# Reshaping an antibody against RaiA, side chain by side chain

A tyrosine sat on a loop between a strand and a helix of the target, and in the starting model both antibody chains leaned on its ring. The target was ribosome-associated translation inhibitor RaiA from a candidate division TA06 bacterium, and the binder was an antibody Fv. Nothing was measured in a lab: every structure and every outcome was computed.

The target sequence: MKNKLELTARHFDLTDNIRDFVEKKLTKFDKHNKYIINMRMVLEQENNRNHVELTIKTRDTIFSSKDEGYDLYISIDNVVDKMHSQLFKHRELFETRRKSS

The starting antibody: VH: QVQLVQSGSEVKKPGASVKVSCKASGYTFKKYGISWVRQAPGQGLEWMGWIYPRLGITKYGNNLQGRVTVTTDTSTATAYMEVRSLTSDDTAVYYCARADMSSDDYGFDVWGQGTLVTVSS VL: DVVMTQSPLSLPVTLGQPASISCRSSQSLLLRDGSNQLNWFQQRPGQSPRRLIYKASNRDSGVPDRFSGSGSGTTFTLKISRVEAEDVGIYYCMQAFDYRVTFGQGTKVEIK

Predicted structure:
């Protein structure tokens, strides 16, 4: 999964701790590896705020989640959790179509 | 129903420590932060610190000069706040409050009933 | 730290009349999505604080519709359209824009 990840930091240096945290959080998508084409996460710090956006391109569509806050790790966790919810809902619809066909 | 229930009032001497508990019920404990706020008699609200059990992150205010420790026990859904080296200036009602860290509001939507801590010789 | 300044600090009101409380922040609380990290709390005599408004204008669950919040950036207002006896207490604004949460001084609302 991590070889499908593009991780970009804007206005600050990406540390090993941040990269390790992101990669650990994204392991929850390992079961969707065949469905996921790529993942892009953008981390931005500006005026004591953190902005995080996660985009996952799949064979069906593109999913996006974002968060703003005062703690970068909380915002990373939040975008991953929001993304997981989107993929879960989409998979339910996909599984229903498979069973009815 | 979401509820935070705090331990009972305490009377302490200067130099002692106090540990207040805050037991949560009615929700998934790890998914929310717990914040601690105190109110001295006749005074306003003063934020002390918060803990986010999901990520193990703590933050503290400047006003207590490292004398405060916040912790949780996720197996009992209980948060704790300890103030060391008490002085009479620490006499206050201490509140715990739930904070939604998963949304941008970070507000304190549920509060405990408060714990009066009196520091006197 | 972000300084929160309330006015007035004491607000005697007549039952059934409107009331208005102002809150100013020392820096903007505006988020990139257009919302503001400002909350309003009510503390009735002898009780814990209760959240009334979050993100400047959203009423919390169970809060009567006579309470409303408005404002953006550095200036915010809490309004009570028709004051009732149960509205007596101290009202606080609070910012959570920074991790070091700060409160206004409080506004004591009393029936005159």
């Amino acid at each position: 999964m991590k070889n499908k990840l593009e991780l970009t930091a804007r206005h600050f240096d990406l540390t090993d701790n941040i990269r390790d945290f992101v990669e650990k959080k994204l392991t929850k998508f390992d079961k969707h590896n065949k469905y996921i084409i790529n993942m892009r996460m953008v981390l931005e710090q500006e005026n004591n705020r953190n902005h995080v956006e996660l985009t996952i391109k799949t064979r069906d569509t593109i999913f996006s989640s974002k968060d703003e806050g005062y703690d970068l790790y909380i915002s990373i966790d939040n975008v991953v959790d929001k993304m997981h919810s989107q993929l879960f809902k989409h998979r339910e619809l996909f599984e229903t179509r498979r069973k009815s066909s | 129903q979401v509820q935070l229930v705090q331990s009972g009032s305490e009377v302490k001497k200067p130099g002692a420590s106090v540990k207040v508990s805050c037991k949560a019920s009615g929700y998934t404990f790890k998914k929310y932060g717990i914040s601690w706020v105190r109110q001295a008699p006749g005074q306003g609200l003063e934020w002390m610190g918060w803990i986010y059990p999901r990520l193990g992150i703590t933050k503290y205010g400047n006003n207590l000069q490292g004398r405060v420790t916040v912790t949780t026990d996720t197996s009992t859904a209980t948060a704790y706040m300890e103030v060391r080296s008490l002085t009479s200036d620490d006499t206050a009602v201490y509140y715990c409050a739930r904070a939604d860290m998963s949304s941008d509001d970070y507000g304190f939507d549920v509060w405990g009933q408060g714990t009066l801590v009196t520091v006197s010789s | 730290d972000v300084v929160m300044t309330q006015s007035p600090l004491s607000l005697p009101v007549t039952l059934g009349q409107p009331a208005s409380i102002s809150c100013r922040s020392s820096q903007s609380l505006l988020l990139r999505d257009g919302s503001n990290q400002l909350n309003w709390f009510q503390q009735r005599p002898g009780q814990s604080p209760r959240r009334l408004i979050y993100k400047a204008s959203n009423r919390d669950s169970g809060v009567p519709d006579r309470f409303s919040g408005s404002g953006s950036g550095t200036t915010f207002t809490l309004k009570i359209s028709r004051v009732e006896a149960e509205d007596v207490g101290i009202y606080y604004c609070m910012q959570a824009f920074d991790y070091r949460v700060t409160f206004g001084q409080g506004t004591k609302v009393e029936i005159k």

Numbering ran sequentially along each chain, and antibody residues are marked heavy or light. The loop tyrosine was the target's Tyr70. Heavy CDR-H2 faced the neighboring helix, around the target's Ile74 and Asp77, while the light chain reached toward strands bearing Glu44, Glu46, Arg49 and His51. Each variant was made from, and compared with, the best design so far, called the parent sequence.

## Light aspartate 98 to isoleucine

Replacing light aspartate 98 with isoleucine was predicted to be neutral. In CDR-L3, the aspartate only grazed the target's Arg49 and Tyr70, and the isoleucine brushed Asn48 and Tyr70 just as lightly. The charge apparently contributed little at this edge, and the parent sequence stayed.

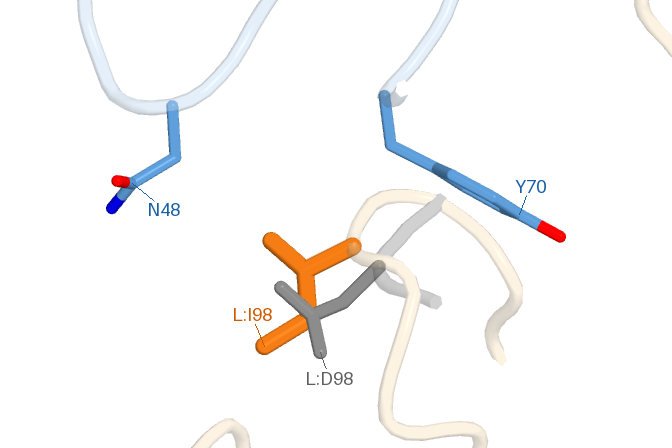
Light aspartate 98 (old side chain, gray) to isoleucine (new, orange), with the target's Asn48 and Tyr70 in blue. Throughout, dashed lines are the polar contacts of just the one model drawn; the text counts only contacts that most of the models share.

## Heavy tyrosine 52 to leucine

Heavy tyrosine 52 to leucine left predicted affinity about level. Both side chains rested against the target's Ile74, although heavy Arg54 stopped packing against Asp77 in the variant. A nonpolar surface seemed sufficient at this CDR-H2 position, with no need for a ring. The tyrosine was retained.

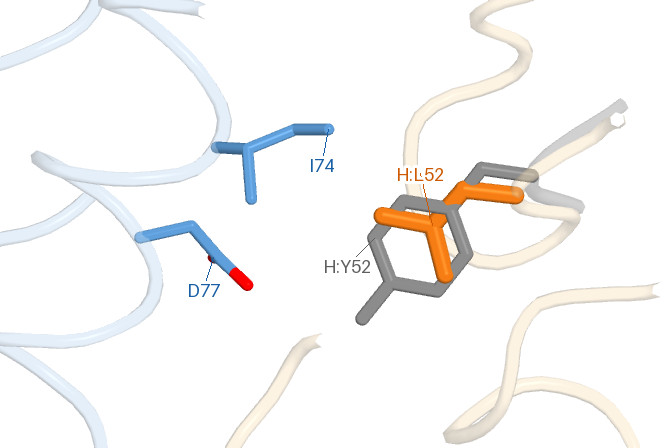
Heavy tyrosine 52 to leucine, beside the target's Ile74 and Asp77.

## Light leucine 31 to arginine

The change from light leucine 31 to arginine was predicted to be harmless, but no improvement. Like the leucine, the arginine lay against the target's Glu68 from CDR-L1, and it added a hydrogen bond to that residue's backbone. It also brought positive charge near the target's Arg49, and heavy Tyr106 lost its packing with Tyr70. Gains and costs may have cancelled, and leucine remained.

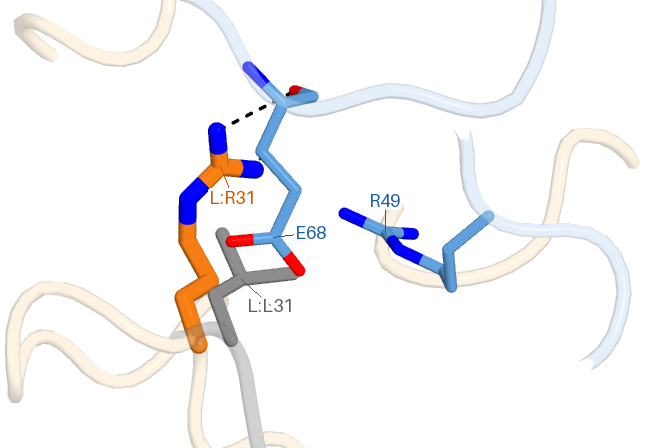
Light leucine 31 to arginine, with the target's Arg49 and Glu68.

## Heavy arginine 54 to lysine

Predicted affinity rose when heavy arginine 54 became lysine. From CDR-H2, the arginine had formed salt bridges with the target's Asp77 and Asp81, but it also sat close to the positively charged Lys25 and Lys28. The lysine preserved the bridges and the packing against Asp77 without approaching those like charges. Its more compact charged tip probably kept the attraction while easing the repulsion. This variant became the parent sequence.

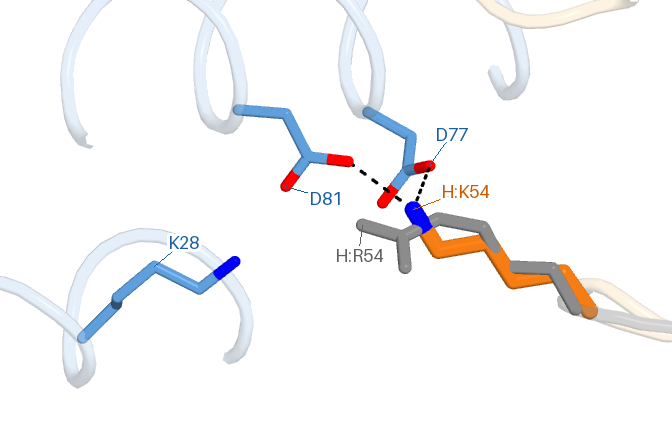
Heavy arginine 54 to lysine, among the target's Lys28, Asp77 and Asp81.

## Heavy methionine 101 to phenylalanine

Swapping heavy methionine 101 for phenylalanine was predicted to be neutral. In CDR-H3, the methionine packed against the target's Ile74 and made a backbone hydrogen bond with Asn78. The phenylalanine did both and also reached Tyr70. That extra contact brought no clear benefit, so the variant was set aside.

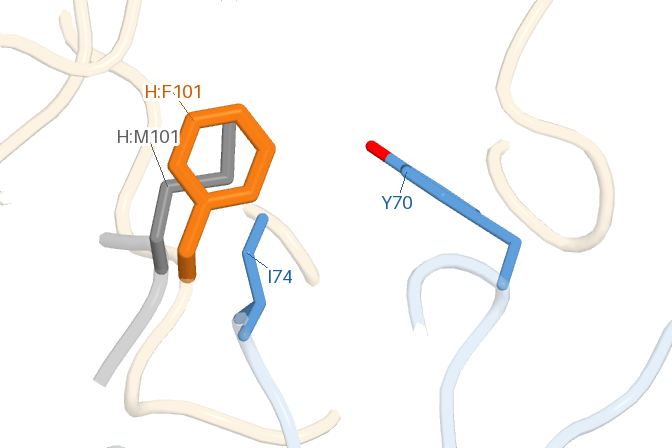
Heavy methionine 101 to phenylalanine, next to the target's Tyr70 and Ile74.

## Light alanine 96 to proline

Light alanine 96 to proline was predicted to diminish binding. The alanine, in CDR-L3, skimmed the target's Arg49 and Tyr70, and the proline skimmed only Tyr70. So faint a difference hardly explained the outcome. Proline restricts the backbone, which may have suited the loop poorly in this parent sequence, and the replacement was dropped.

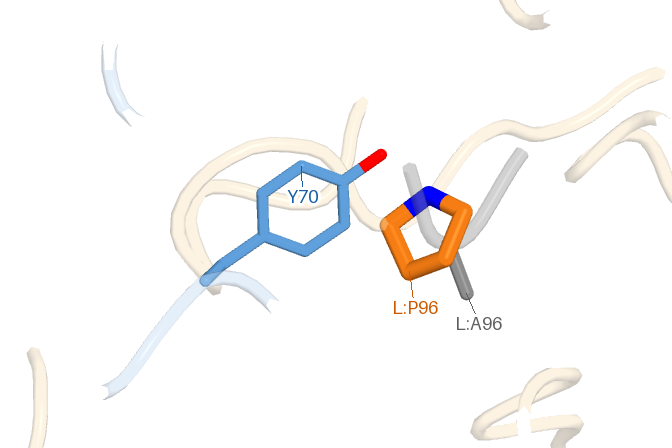
Light alanine 96 to proline, near the target's Tyr70.

## Heavy isoleucine 57 to arginine

With heavy isoleucine 57 changed to arginine, predicted affinity held steady. The CDR-H2 isoleucine had leaned on the target's Ile74. The arginine instead lay along Asp71 and Tyr73 and formed a salt bridge with Asp71, while heavy Lys59 lost its own bridge to that aspartate. One positive partner seemed simply to have displaced another, and the parent sequence stood.

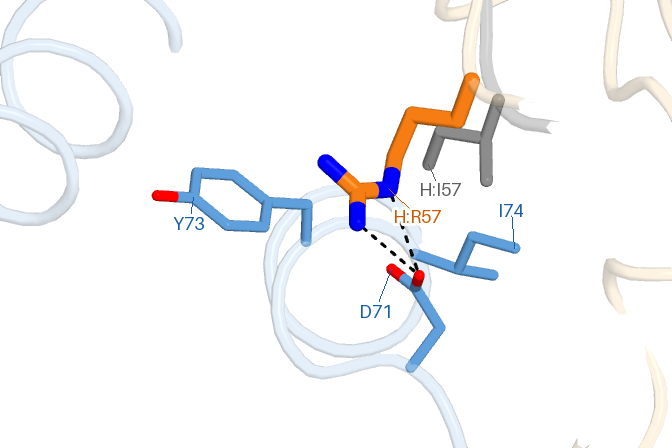
Heavy isoleucine 57 to arginine, with the target's Asp71, Tyr73 and Ile74.

## Heavy lysine 54 to histidine

Turning heavy lysine 54 into histidine was predicted to be deleterious. The salt bridges to the target's Asp77 and Asp81 gave way to a hydrogen bond with Asp77. Histidine is shorter and mostly uncharged at neutral pH, so it was probably a poor match for the acidic pair. A new hydrogen bond from light Asp98 to the target's Asn48 did not make up the difference, and lysine stayed.

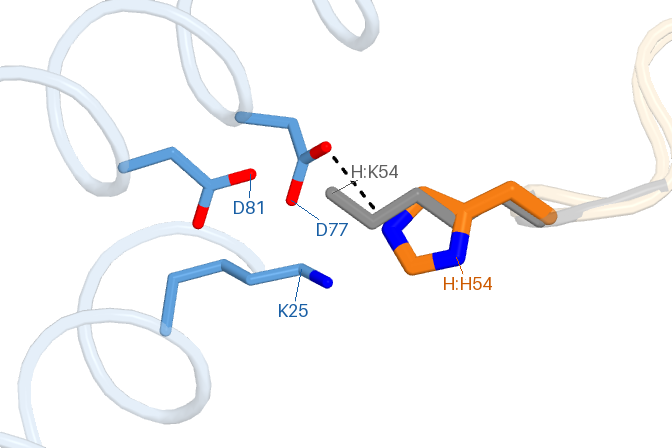
Heavy lysine 54 to histidine, facing the target's Lys25, Asp77 and Asp81.

## Heavy lysine 59 to tyrosine

Heavy lysine 59 to tyrosine was expected neither to enhance nor to reduce affinity. This CDR-H2 position gave up its salt bridge with the target's Asp71, gaining a hydrogen bond to the same residue and packing against both it and Tyr70. The aspartate seemed equally well served by either partner. The lysine was left in place.

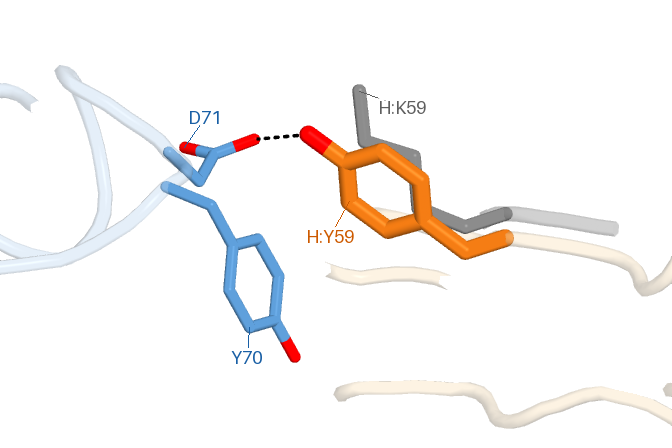
Heavy lysine 59 to tyrosine, alongside the target's Tyr70 and Asp71.

## Heavy lysine 54 to methionine

When heavy lysine 54 was replaced by methionine, predicted affinity fell sharply. Methionine is nearly as long as lysine but uncharged, and it made only glancing contact with the target's Asp77 and no salt bridges. Heavy Leu55 picked up packing with the target's Tyr73, yet the variant was rejected. The series suggested that charge mattered most here, with histidine's hydrogen bond perhaps softening its loss.

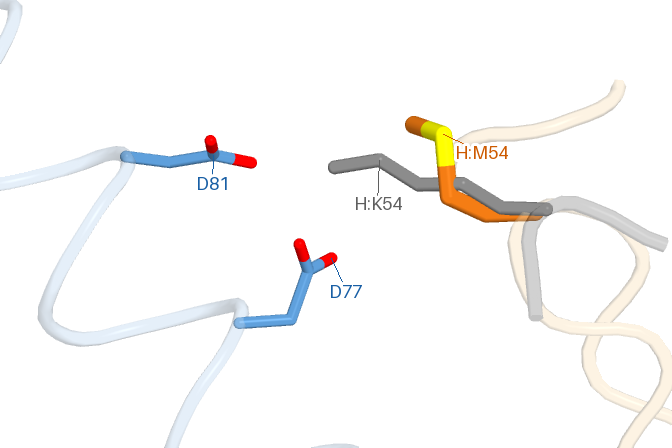
Heavy lysine 54 to methionine, opposite the target's Asp77 and Asp81.

## Heavy phenylalanine 108 to isoleucine

Replacing heavy phenylalanine 108 with isoleucine was predicted to boost binding. Neither side chain made lasting contact with the target, but other parts of CDR-H3 changed their contacts. Heavy Asp104 gained a salt bridge with the target's Lys82, and heavy Tyr106 gained a hydrogen bond to Asp67 and packing against Ile74.

There were losses too: heavy Trp50 gave up its hydrogen bond to Tyr70 and its contact with Ile74, and heavy Lys59 its bridge to Asp71. The smaller residue may have let CDR-H3 settle more favorably overall. The variant took over as the parent sequence.

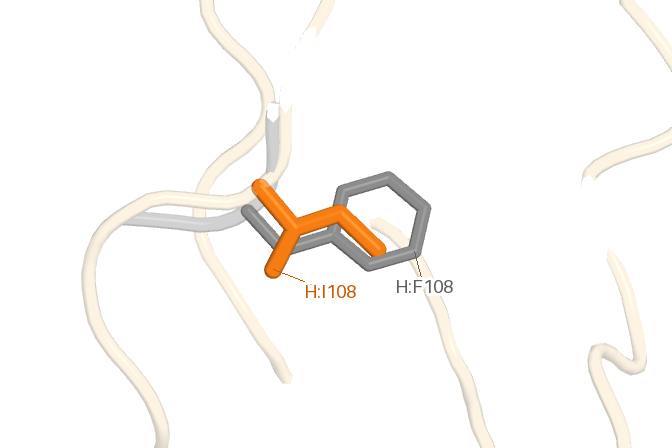
Heavy phenylalanine 108 to isoleucine, with no target residue close enough to be drawn.

## Light alanine 96 to proline, on the new parent sequence

Tried in this background, light alanine 96 to proline was predicted to be harmless. Alanine and proline each only brushed the target's Tyr70. The earlier penalty thus appeared to depend on the surrounding sequence, though the contacts did not show why. With nothing gained, the variant was not adopted.

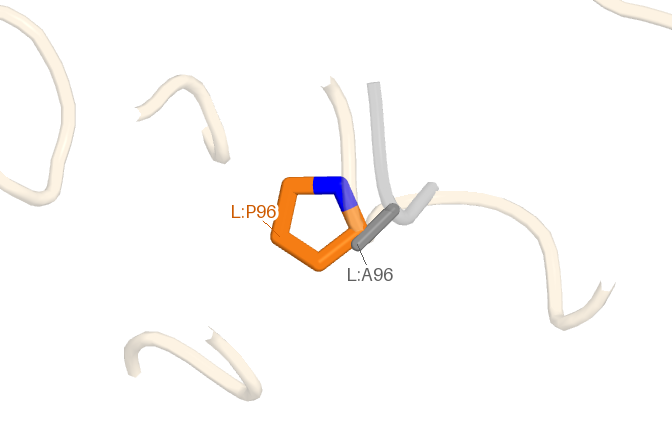
Light alanine 96 to proline, with no target residue near enough to appear.

## Heavy methionine 101 to phenylalanine, light alanine 96 to proline and light arginine 100 to proline

Together, heavy methionine 101 to phenylalanine, light alanine 96 to proline and light arginine 100 to proline were predicted to be beneficial. Heavy Phe101 kept the methionine's contacts with the target's Ile74 and Asn78. In CDR-L3, light position 96 still grazed Tyr70, and light position 100 had no stable target contact before or after.

Elsewhere, heavy Trp50 recovered its hydrogen bond to Tyr70 and its packing on Ile74, and heavy Lys59 again bridged to Asp71. Heavy Ile57 left Ile74, while heavy Tyr106 lost contacts with Tyr70 and Asn78. Altered loop shapes may have reseated the antibody, but no single replacement could be credited, and light Pro100 was never tried alone. All three entered the parent sequence.

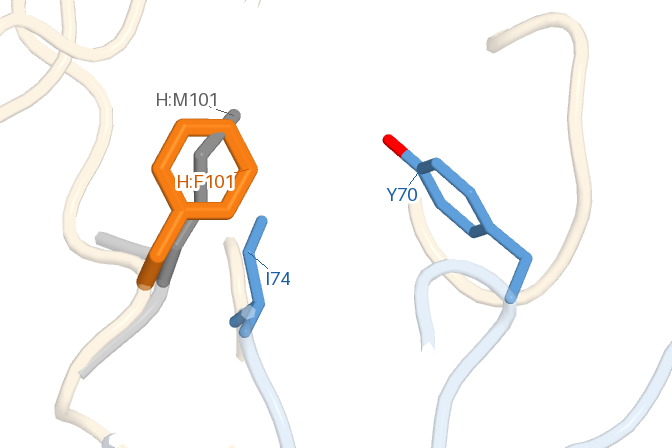
Heavy methionine 101 to phenylalanine, one of this variant's replacements, with the target's Tyr70 and Ile74.

## Light arginine 32 to lysine

Light arginine 32 to lysine was predicted to be neutral. The CDR-L1 arginine formed salt bridges with the target's Glu44 and Glu46 and a hydrogen bond with His51. Lysine lost these, keeping the packing against His51 and the backbone hydrogen bond with Glu68. The bridges may have been worth less than they looked, or the retained charge may still have suited the acidic strands. Arginine was kept.

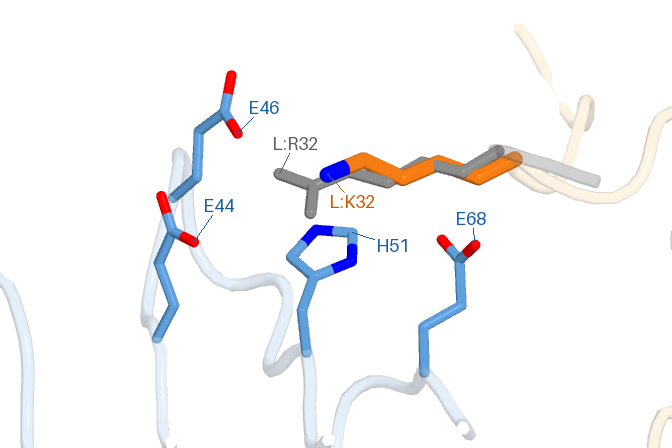
Light arginine 32 to lysine, with the target's Glu44, Glu46, His51 and Glu68.

## Heavy leucine 55 to phenylalanine, phenylalanine 101 to methionine and aspartate 109 to phenylalanine

Combining heavy leucine 55 to phenylalanine, phenylalanine 101 to methionine and aspartate 109 to phenylalanine was expected to reduce affinity greatly. Heavy Phe55 touched the same target residues as the leucine: Phe21, Ile74 and Asp77. Heavy Met101 kept the backbone bond with Asn78 but lost Ile74, and heavy position 109, in CDR-H3, held no steady target contact either way.

The hydrogen bonds from heavy Trp50 to Tyr70 and from heavy Tyr106 to Asp67 disappeared, as did heavy Lys59's bridge to Asp71, and heavy Lys54 came near the target's Lys25. New contacts from heavy Ile57 to Ile74 and heavy Ser102 to Asp67 evidently did not compensate. The blame could not be divided among the replacements, and none was kept.

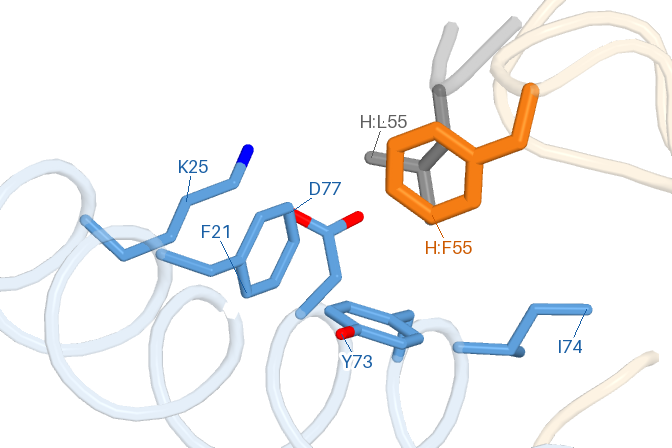
Heavy leucine 55 to phenylalanine, one of this variant's replacements, with the target's Phe21, Lys25, Tyr73, Ile74 and Asp77.

## Light valine 101 to proline

Predicted affinity hardly moved when light valine 101 became proline. Both residues made only marginal contact with the target's Tyr70, and this end of CDR-L3 seemed to tolerate the constraint without profiting from it. The parent sequence was unchanged.

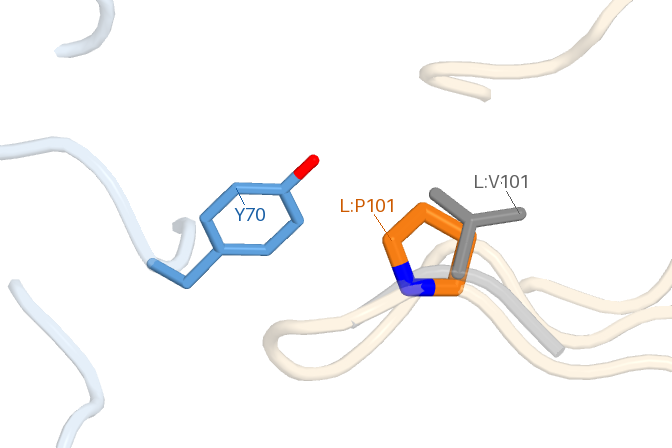
Light valine 101 to proline, near the target's Tyr70.

## The resulting antibody

The best design overall carried heavy Lys54, Phe101 and Ile108 with light Pro96 and Pro100. It was predicted to bind far better than the starting antibody, and its interface was modelled with confidence.

Its sequence: VH: QVQLVQSGSEVKKPGASVKVSCKASGYTFKKYGISWVRQAPGQGLEWMGWIYPKLGITKYGNNLQGRVTVTTDTSTATAYMEVRSLTSDDTAVYYCARADFSSDDYGIDVWGQGTLVTVSS VL: DVVMTQSPLSLPVTLGQPASISCRSSQSLLLRDGSNQLNWFQQRPGQSPRRLIYKASNRDSGVPDRFSGSGSGTTFTLKISRVEAEDVGIYYCMQPFDYPVTFGQGTKVEIK

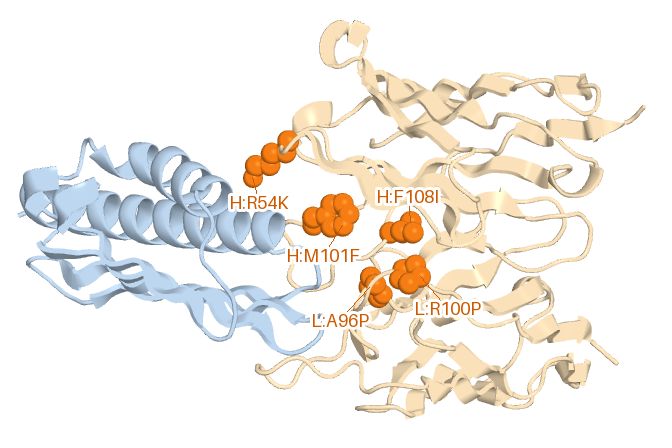
The whole final complex, with the target pale blue, the antibody pale orange and side chains that differ from the start as orange spheres.

## What RaiA wanted from a binder

The predictions favored nonpolar and aromatic cover for the target's Tyr70 and Ile74. Heavy Trp50 and light Tyr99 met the tyrosine, while heavy Trp50, Tyr52, Leu55, Phe101 and Tyr106 gathered around the isoleucine. Leucine served about as well at heavy 52. Light Phe97 lay against the target's Arg49, and heavy Tyr106 hydrogen-bonded to Asp67.

The clearest preference was for a positive charge at heavy 54, paired with the target's Asp77 and Asp81 and clear of Lys25 and Lys28. Lysine was predicted to do this best. The other acidic patches were more forgiving, accepting lysine or tyrosine at heavy 59 and arginine or lysine at light 32. Away from direct contact, the predictions favored isoleucine at heavy 108, and the light prolines at 96 and 100 as a package with heavy Phe101.

They argued against removing the charge at heavy 54, against combining heavy Phe55, Met101 and Phe109, and against assuming that a proline or an extra contact would help by itself.